Substitutions in a minibinder against a thioesterase-like protein

The target is a fluoroacetyl-CoA-specific thioesterase-like domain-containing protein from Actinomycetes.

Target sequence: MQHEVTDADTAVTVGSGDVPVLATPRLIAWLEAATVRAAASFTGSGQTTVGTAVRVRHLRATPVGGRVEVSAEASASVAGGRLTFAVQAVDGSGRLVATGEIDRAVVDRQQFLARTADPAAGR

Starting binder: DDDRLEEDASYDEEEGILEMVLRQGGRFLRARMSFDEDTLYARMVDQDGNEGEYRISGVPDDPAVKQEFYAYIISRFYNYFQYYVWEYSQ

A model of the two together, with the target as the first chain:
């Protein structure tokens, strides 16, 4: 999935007047979005996934206007609905921007929503 | 409406450890976050014992960047517990 880095992606904290580059938290969010899409083939009706861990290295800064392609591929499938995705980001020149792993858990959507709400209001 | 988000935070400047507890109603998220060199570590646990882990390296040594990381991690776990906000809007 391709992204173009905008001023909004630099967040005020990184671009506080010096060099406007992609903020690491925004890059992590893009990688997580890729894992949501990649996890779709592991879910059935009424299921979804939730992120449970992130182990990523941000190796290279990308300036505003730069392009970043993110990808996620299942690297391990563990019994009990636990999934690990190998994730990667490359820039428009094909250089590695980030690499690592993201874990997701497969959950029943309604059951998960009930746990995060008042138990009496569940279902 | 009546349940405001309550936040307690402490920062150990000598150890570089930020601890935060977010509470809303009968729910909580406890987070412990630290930096070692260029790596952010975060561990989070909720009232049900669900745990999250973040280990992110290559982070610039910039207080503003660190603050953005803390806010991002907390919002991720807060969204996880609230879950009325879909993890991604697609």
């Amino acid at each position: 999935m391709q992204h173009e880095v905008t001023d909004a992606d630099t967040a005020v904290t990184v671009g506080s007047g010096d060099v406007p580059v992609l903020a690491t938290p925004r890059l992590i969010a893009w990688l997580e979005a890729a894992t949501v899409r990649a996890a779709a083939s592991f879910t059935g009706s009424g299921q979804t996934t939730v992120g449970t861990a992130v182990r990523v290295r941000h190796l290279r800064a990308t300036p505003v206007g730069g392009r970043v392609e993110v990808s996620a591929e299942a690297s391990a499938s563990v019994a009990g609905g636990r999934l690990t995705f190998a994730v990667q980001a490359v820039d428009g020149s094909g250089r590695l921007v980030a690499t690592g792993e993201i874990d997701r858990a497969v959950v029943d959507r309604q059951q998960f929503l009930a746990r995060t709400a008042d138990p009496a209001a569940g279902r | 409406d009546d349940d405001r988000l309550e936040e307690d935070a402490s920062y150990d400047e000598e150890e570089g450890i930020l601890e935060m507890v977010l509470r809303q109603g009968g729910r909580f998220l406890r987070a412990r976050m630290s930096f070692d060199e260029d790596t952010l570590y975060a561990r989070m646990v909720d009232q049900d014992g669900n745990e999250g882990e973040y280990r992110i390296s290559g982070v610039p040594d910039d207080p503003a960047v660190k603050q953005e990381f803390y806010a991002y991690i907390i919002s991720r776990f807060y969204n996880y517990f609230q879950y009325y906000v879909w993890e991604y809007s697609q």

Nothing here is measured in a laboratory: every structure and every effect is a computer prediction.

Should D3P/S57E be made, recognition of the target is predicted to improve. The starting binder has no reliable placement, but now E57, on its fifth strand, forms backbone hydrogen bonds with target V56 and H58 and rests against target R57. Binder P3 makes no lasting contact. An acid beside an arginine is the likelier explanation, though neither substitution is tested alone. This variant becomes the baseline, the design on which further steps build.

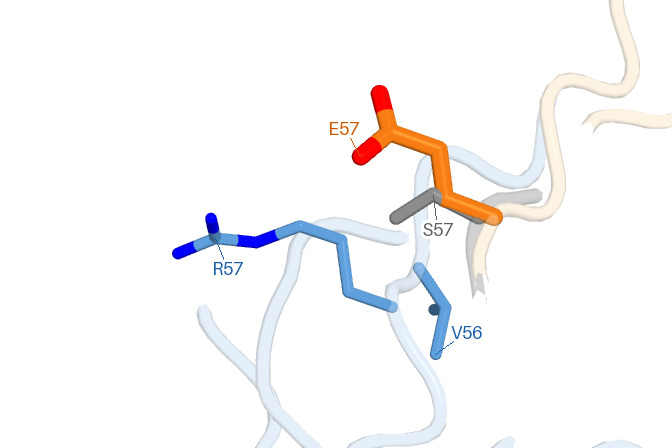
S57E beside target V56 and R57, with the old side chain gray, the new one orange and target residues blue. The close-ups each come from a single predicted structure, whose polar contacts are dashed; the description keeps to bonds found in a majority of the models.

At first glance, D1Y/G26M seems neutral for predicted binding. Neither loop position holds the target before or after. The binder shifts and its E68 leaves target P25, at no evident cost. The baseline stays.

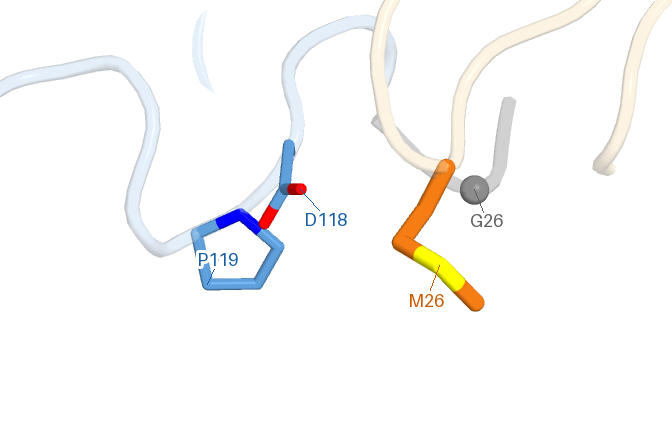
G26M with target D118 and P119.

What R27K/E53I produces in the model is essentially unaltered binding, and it is not kept. Binder R27 lies near the like charge of target R115, whereas K27 has no stable contact. On the fifth strand, I53 retains backbone pairing with target V54 but loses it with T52, so this end of the pairing appears tolerant.

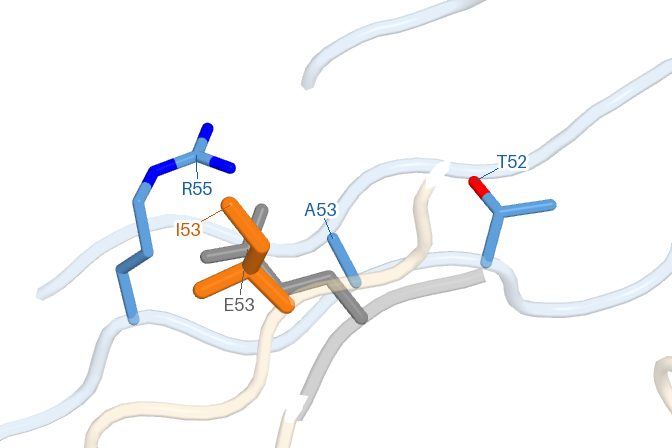
E53I with target T52, A53 and R55.

Versus the baseline, E57S/F69I/R76L is predicted to be much the weaker binder and is discarded. The step removes the glutamate beside target R57 and alters two residues of the binder's first helix: F69, which lies against target T24 and P25, and R76, which forms a salt bridge with target E32. No reliable placement remains, and any of these changes could be responsible.

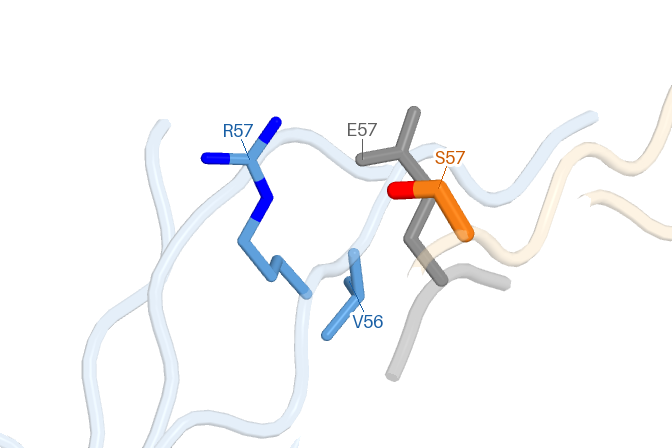
E57S with target V56 and R57.

For Y54E/I56K, computed affinity falls steeply, and the baseline stands. Binder Y54 and I56 both touch target V54, and I56 also reaches target I28. Charged groups are costly to bury against such nonpolar side chains, which may be why the variant has no well-defined docking.

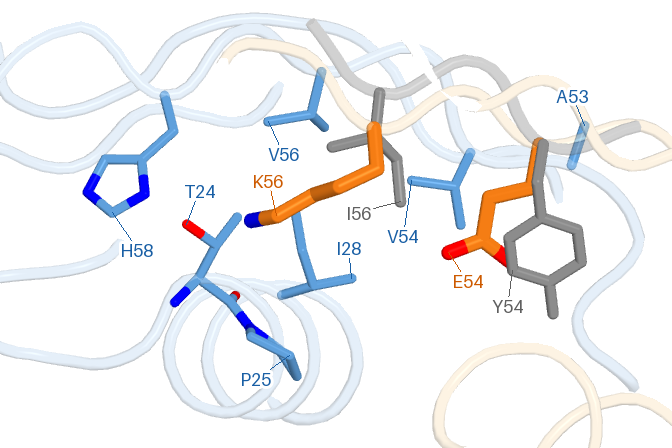
Y54E/I56K laid onto the baseline pose, with target T24, P25, I28, A53, V54, V56 and H58.

Should D62E/V65E/W86Y be made, recognition is expected to improve. The binder shifts, and where V65 has no lasting contact, E65 lies against target A11 and A23 and hydrogen bonds to target T24, including its backbone. A carboxylate plausibly suits the donors available at the start of this target helix. Binder Y86 also gains a contact, with target R115, while E62 stays free, so the credit cannot be assigned to one residue. All three enter the baseline.

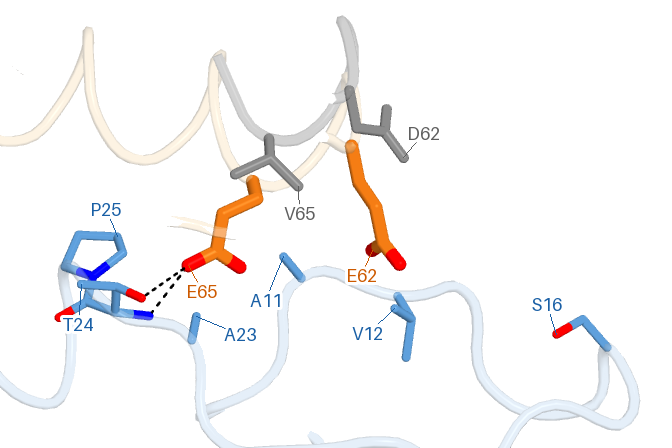
V65E and D62E with target A11, V12, S16, A23, T24 and P25.

On a quick reading, R55V/G58K seems to hurt predicted binding badly, leaving no dependable pose, and it is dropped. Binder R55 pairs through its backbone with target V54 and V56, which valine could in principle also do. Binder G58 only grazes target T24 and H58, but a lysine may crowd that spot or resist a turn that glycine permits.

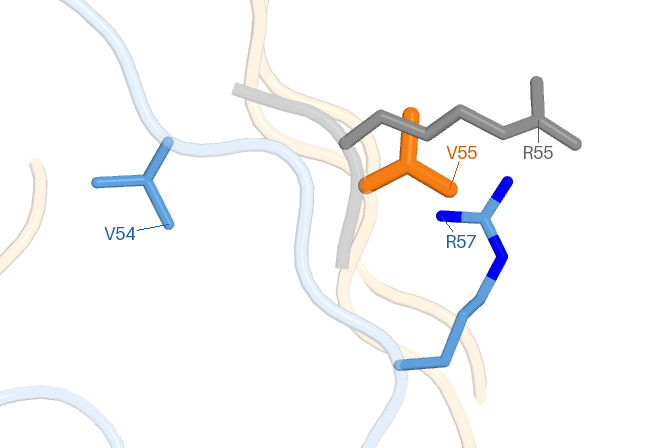
Binder R55V with target V54 and R57.

What R55L/Y72W/R76E produces is weaker modelled binding, so it is set aside. Binder L55 keeps the strand pairing and adds contact with target R55. On the helix, W72 still covers target P25 and I28 but lacks the tyrosine's contact with A29 and hydrogen bond to E32. Binder E76 gives up the salt bridge to that same glutamate. The binder shifts, its A64 and Y83 leaving target A11 and V50. Depriving E32 of both partners is a plausible cause.

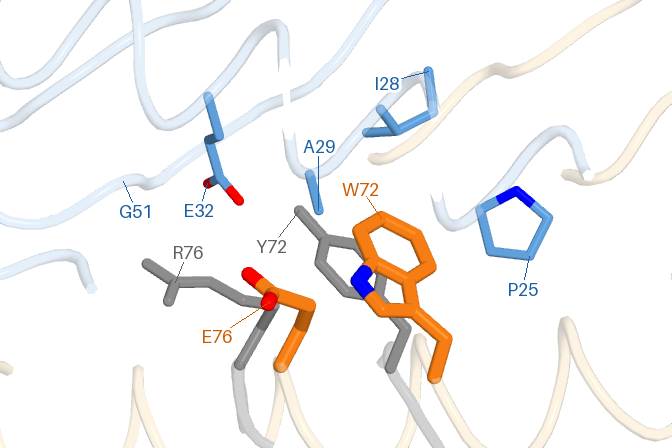
Y72W and R76E with target P25, I28, A29, E32 and G51.

Against the baseline, I56L/G58F/E87Q is expected to be a far weaker binder and is not retained. Leucine branches differently from I56, which fits against target I28 and V54, and phenylalanine adds bulk where the strand gives way to a loop. Binder E87, which touches target V107, loses its charge. With no credible docking to inspect, poor steric fit remains a conjecture.

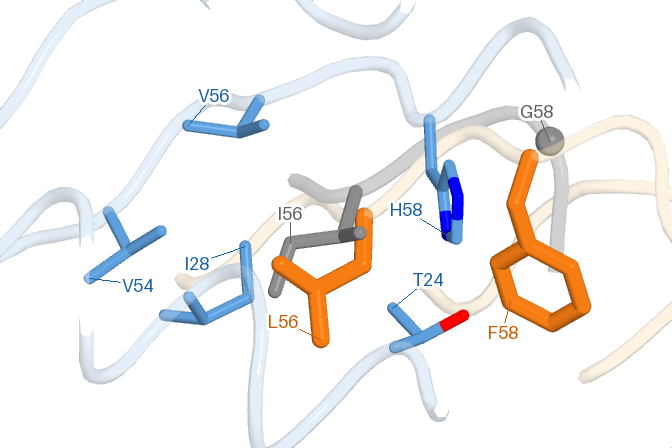
I56L and G58F with target T24, I28, V54, V56 and H58.

For E65D/E68K, predicted affinity drops sharply, and the baseline is unchanged. Binder D65 retains none of the glutamate's contacts with target A11, A23 and T24. Aspartate has the same charge but is one methylene shorter, which suggests that reach matters. The charge reversal at binder position 68, which loses its light touch on target T10, A11, A23 and P25, may contribute. The shifted binder also releases target A11 from A64 and target V50 from Y83.

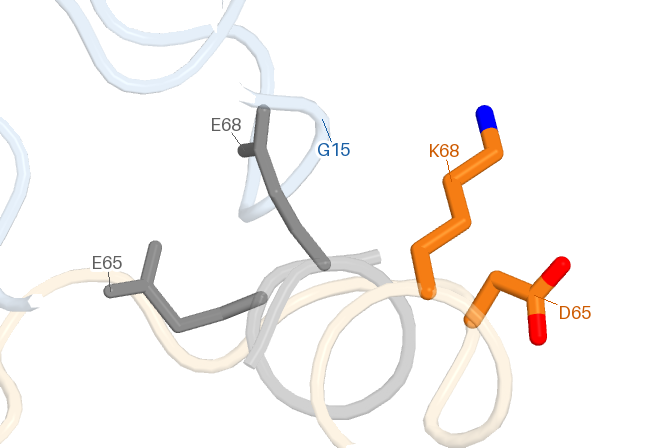
E65D/E68K with target G15, the old binder laid onto the new pose.

Should E57D/E65L be made, recognition is predicted to deteriorate greatly. Aspartate shortens the acid beside target R57, and a leucine side chain cannot make the hydrogen bonds that binder E65 forms with target T24. Either change might account for the lack of a settled pose, and neither is kept.

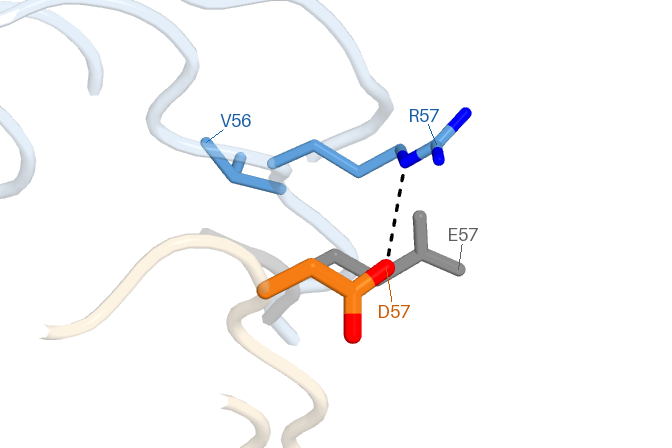
E57D with target V56 and R57.

In brief, Y54F/V59L seems very harmful to computed binding and is rejected. Binder Y54, against target V54, loses only its hydroxyl, and V59, which just brushes target T24, grows by one carbon. These modest contacts do not explain why the binder can no longer be placed reliably.

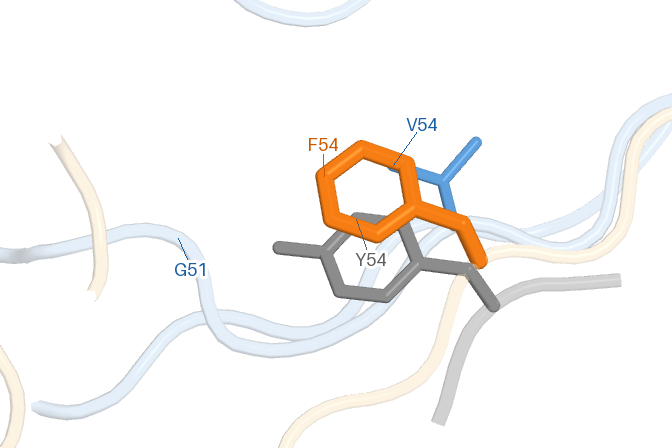
Y54F with target G51 and V54.

What P60T/Y72K/R76H yields is much weaker predicted binding, with no dependable placement, so the baseline holds. Lysine removes the ring that spans target P25, I28 and A29 and the hydroxyl that bonds to target E32. Histidine, shorter than arginine and mostly neutral, is unlikely to sustain the salt bridge to E32. Binder P60 hardly meets target T24, though it may stiffen its loop.

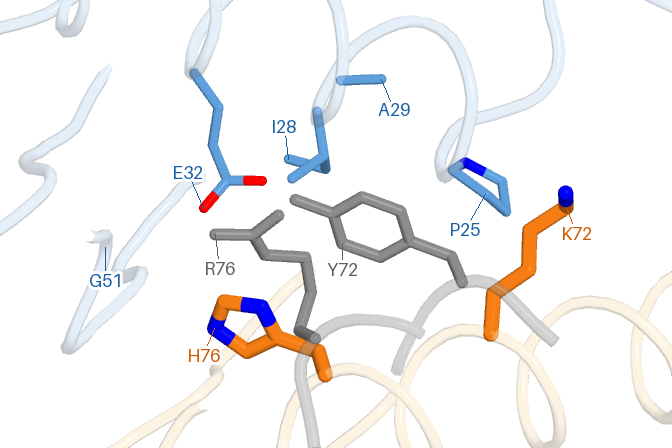
Y72K and R76H with target P25, I28, A29, E32 and G51.

Compared with the baseline, I56L/R76D is modelled as by far the weaker binder and is discarded. It reshapes the side chain against target I28 and V54 and puts an acid where arginine pairs with target E32, inviting repulsion. No clear docking survives. Both variants carrying I56L fare very poorly, but neither isolates it.

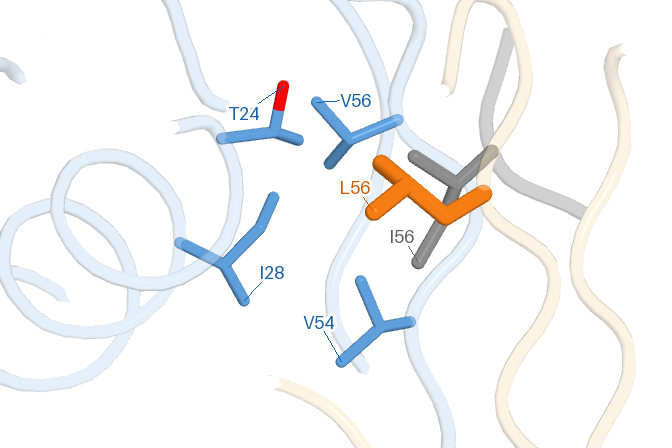
I56L with target T24, I28, V54 and V56.

For Y54F/Y88Q, expected affinity falls, and the pair is not adopted. Binder F54 still touches target V54, and position 88 has no lasting contact in either form. Yet the binder moves, its A64 losing target A11 and its E65 losing target A23. The tyrosine hydroxyl at 54 may help indirectly, although no contact shows how.

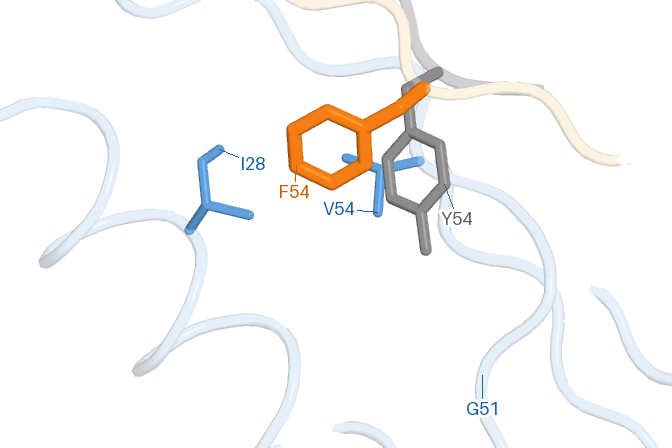
Y54F with target I28, G51 and V54.

Should D2Y/Y54L be made, modelled recognition deteriorates severely, and the baseline remains. Binder D2 only skims target R115, whereas Y54 sits in the paired strand against target V54. Loss of the ring is thus the more natural suspect for the unresolved pose, hinting that nonpolar character alone is insufficient there.

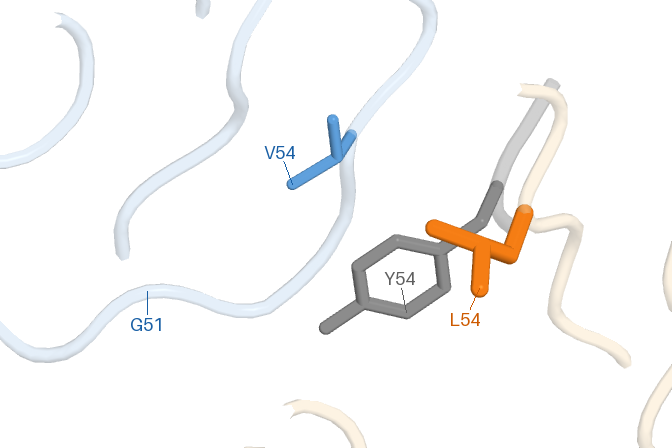
Y54L with target G51 and V54.

On first inspection, Y54I/E57Q/A64N seems to hurt predicted binding, and it is left behind. The strand holds: I54 touches target V54, and Q57 keeps the backbone pairing while hydrogen bonding to target R57. Along the helix, N64 meets target S16 instead of A11, E65 loses target A23 and the T24 backbone, and Y72 leaves target A29. Binder R76 gains packing against target E32, apparently too little to compensate in the shifted pose.

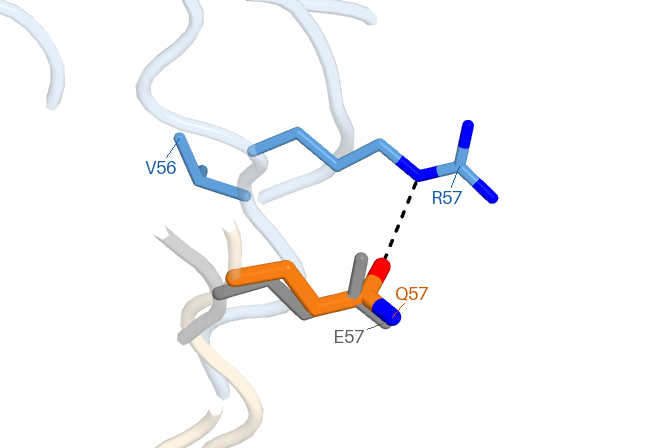
E57Q with target V56 and R57.

What Q24A/A71Q produces is much tighter predicted binding, and both substitutions join the baseline. Neither position, on the binder's second strand and first helix respectively, holds the target before or after. The pose adjusts and binder Y83 parts from target F112. The contacts do not explain the gain, which might arise within the binder's own fold.

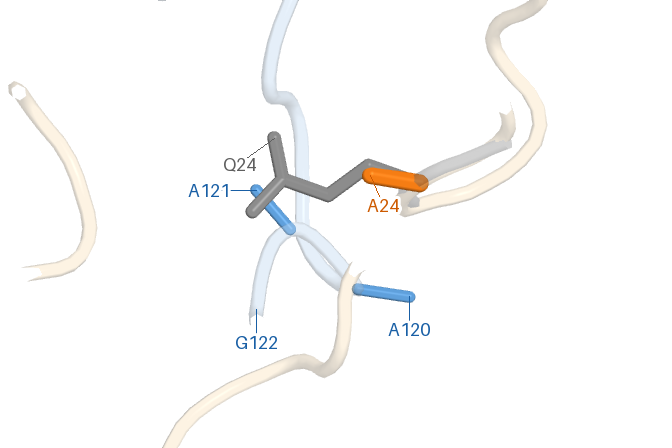
Q24A with target A120, A121 and G122, the old binder laid onto the new pose.

Versus this baseline, E65V/F69L/R76Q is predicted to be the weaker binder and is not kept. Binder V65 touches target A11 but lacks the glutamate's contact with A23 and hydrogen bonds to T24. Binder L69 retains target P25 but loses T24, and the shift takes binder A64 off target A11. Position 76 only grazes target E32 as either residue, so the loosened hold around T24 is the likelier cause.

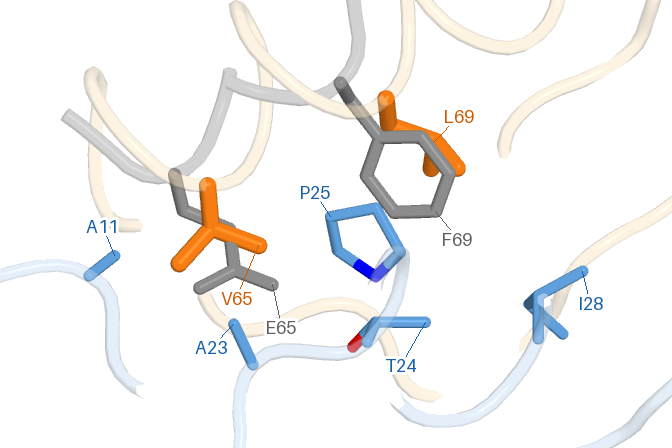
E65V and F69L with target A11, A23, T24, P25 and I28.

The best design overall carries D3P/Q24A/S57E/D62E/V65E/A71Q/W86Y. It has a confidently modelled interface and is predicted to bind far better than the start.

Final binder: DDPRLEEDASYDEEEGILEMVLRAGGRFLRARMSFDEDTLYARMVDQDGNEGEYRIEGVPDEPAEKQEFYQYIISRFYNYFQYYVYEYSQ

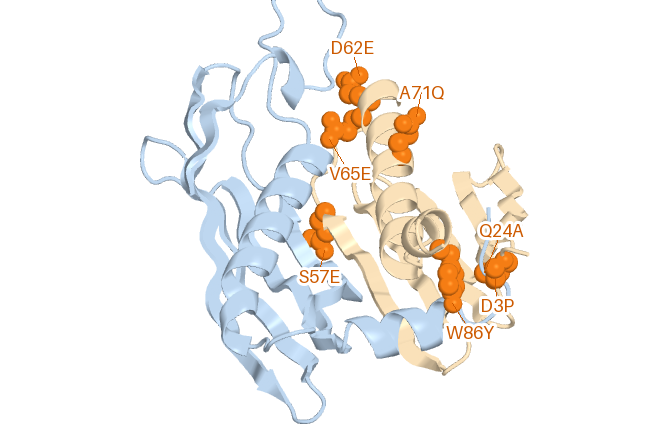
The whole final complex, with the target pale blue, the binder pale orange and side chains that differ from the start as orange spheres.

The predictions favor a binder that offers this target both a strand and a helix. Binder positions 53, 55 and 57 pair through the backbone with target T52, V54, V56 and H58, and glutamate at 57 adds a salt bridge to target R57 in the final design. Between them, tyrosine at 54 and isoleucine at 56 cover target V54, with the isoleucine also reaching I28.

On the helix, the favored residues are a small alanine at 64 against target A11, a glutamate at 65 long enough to bond to target T24, phenylalanine at 69 over target T24 and P25, and tyrosine at 72, whose ring spans target P25, I28 and A29 while it hydrogen bonds to E32. Arginine is preferred at 76, although its salt bridge does not persist in the final design. Binder E68, Y80 and Q82 add contacts with target P25, T52 and L113 respectively.

The predictions disfavor charges at binder positions 54 and 56, bulk in place of G58, an acid at 76, and a shorter or nonpolar side chain at 65. Even conservative replacements at 54 and 56 appear only in poorer variants. Because every step combines substitutions, each of these preferences is an inference, and positions that make no lasting contact with the target can still matter greatly.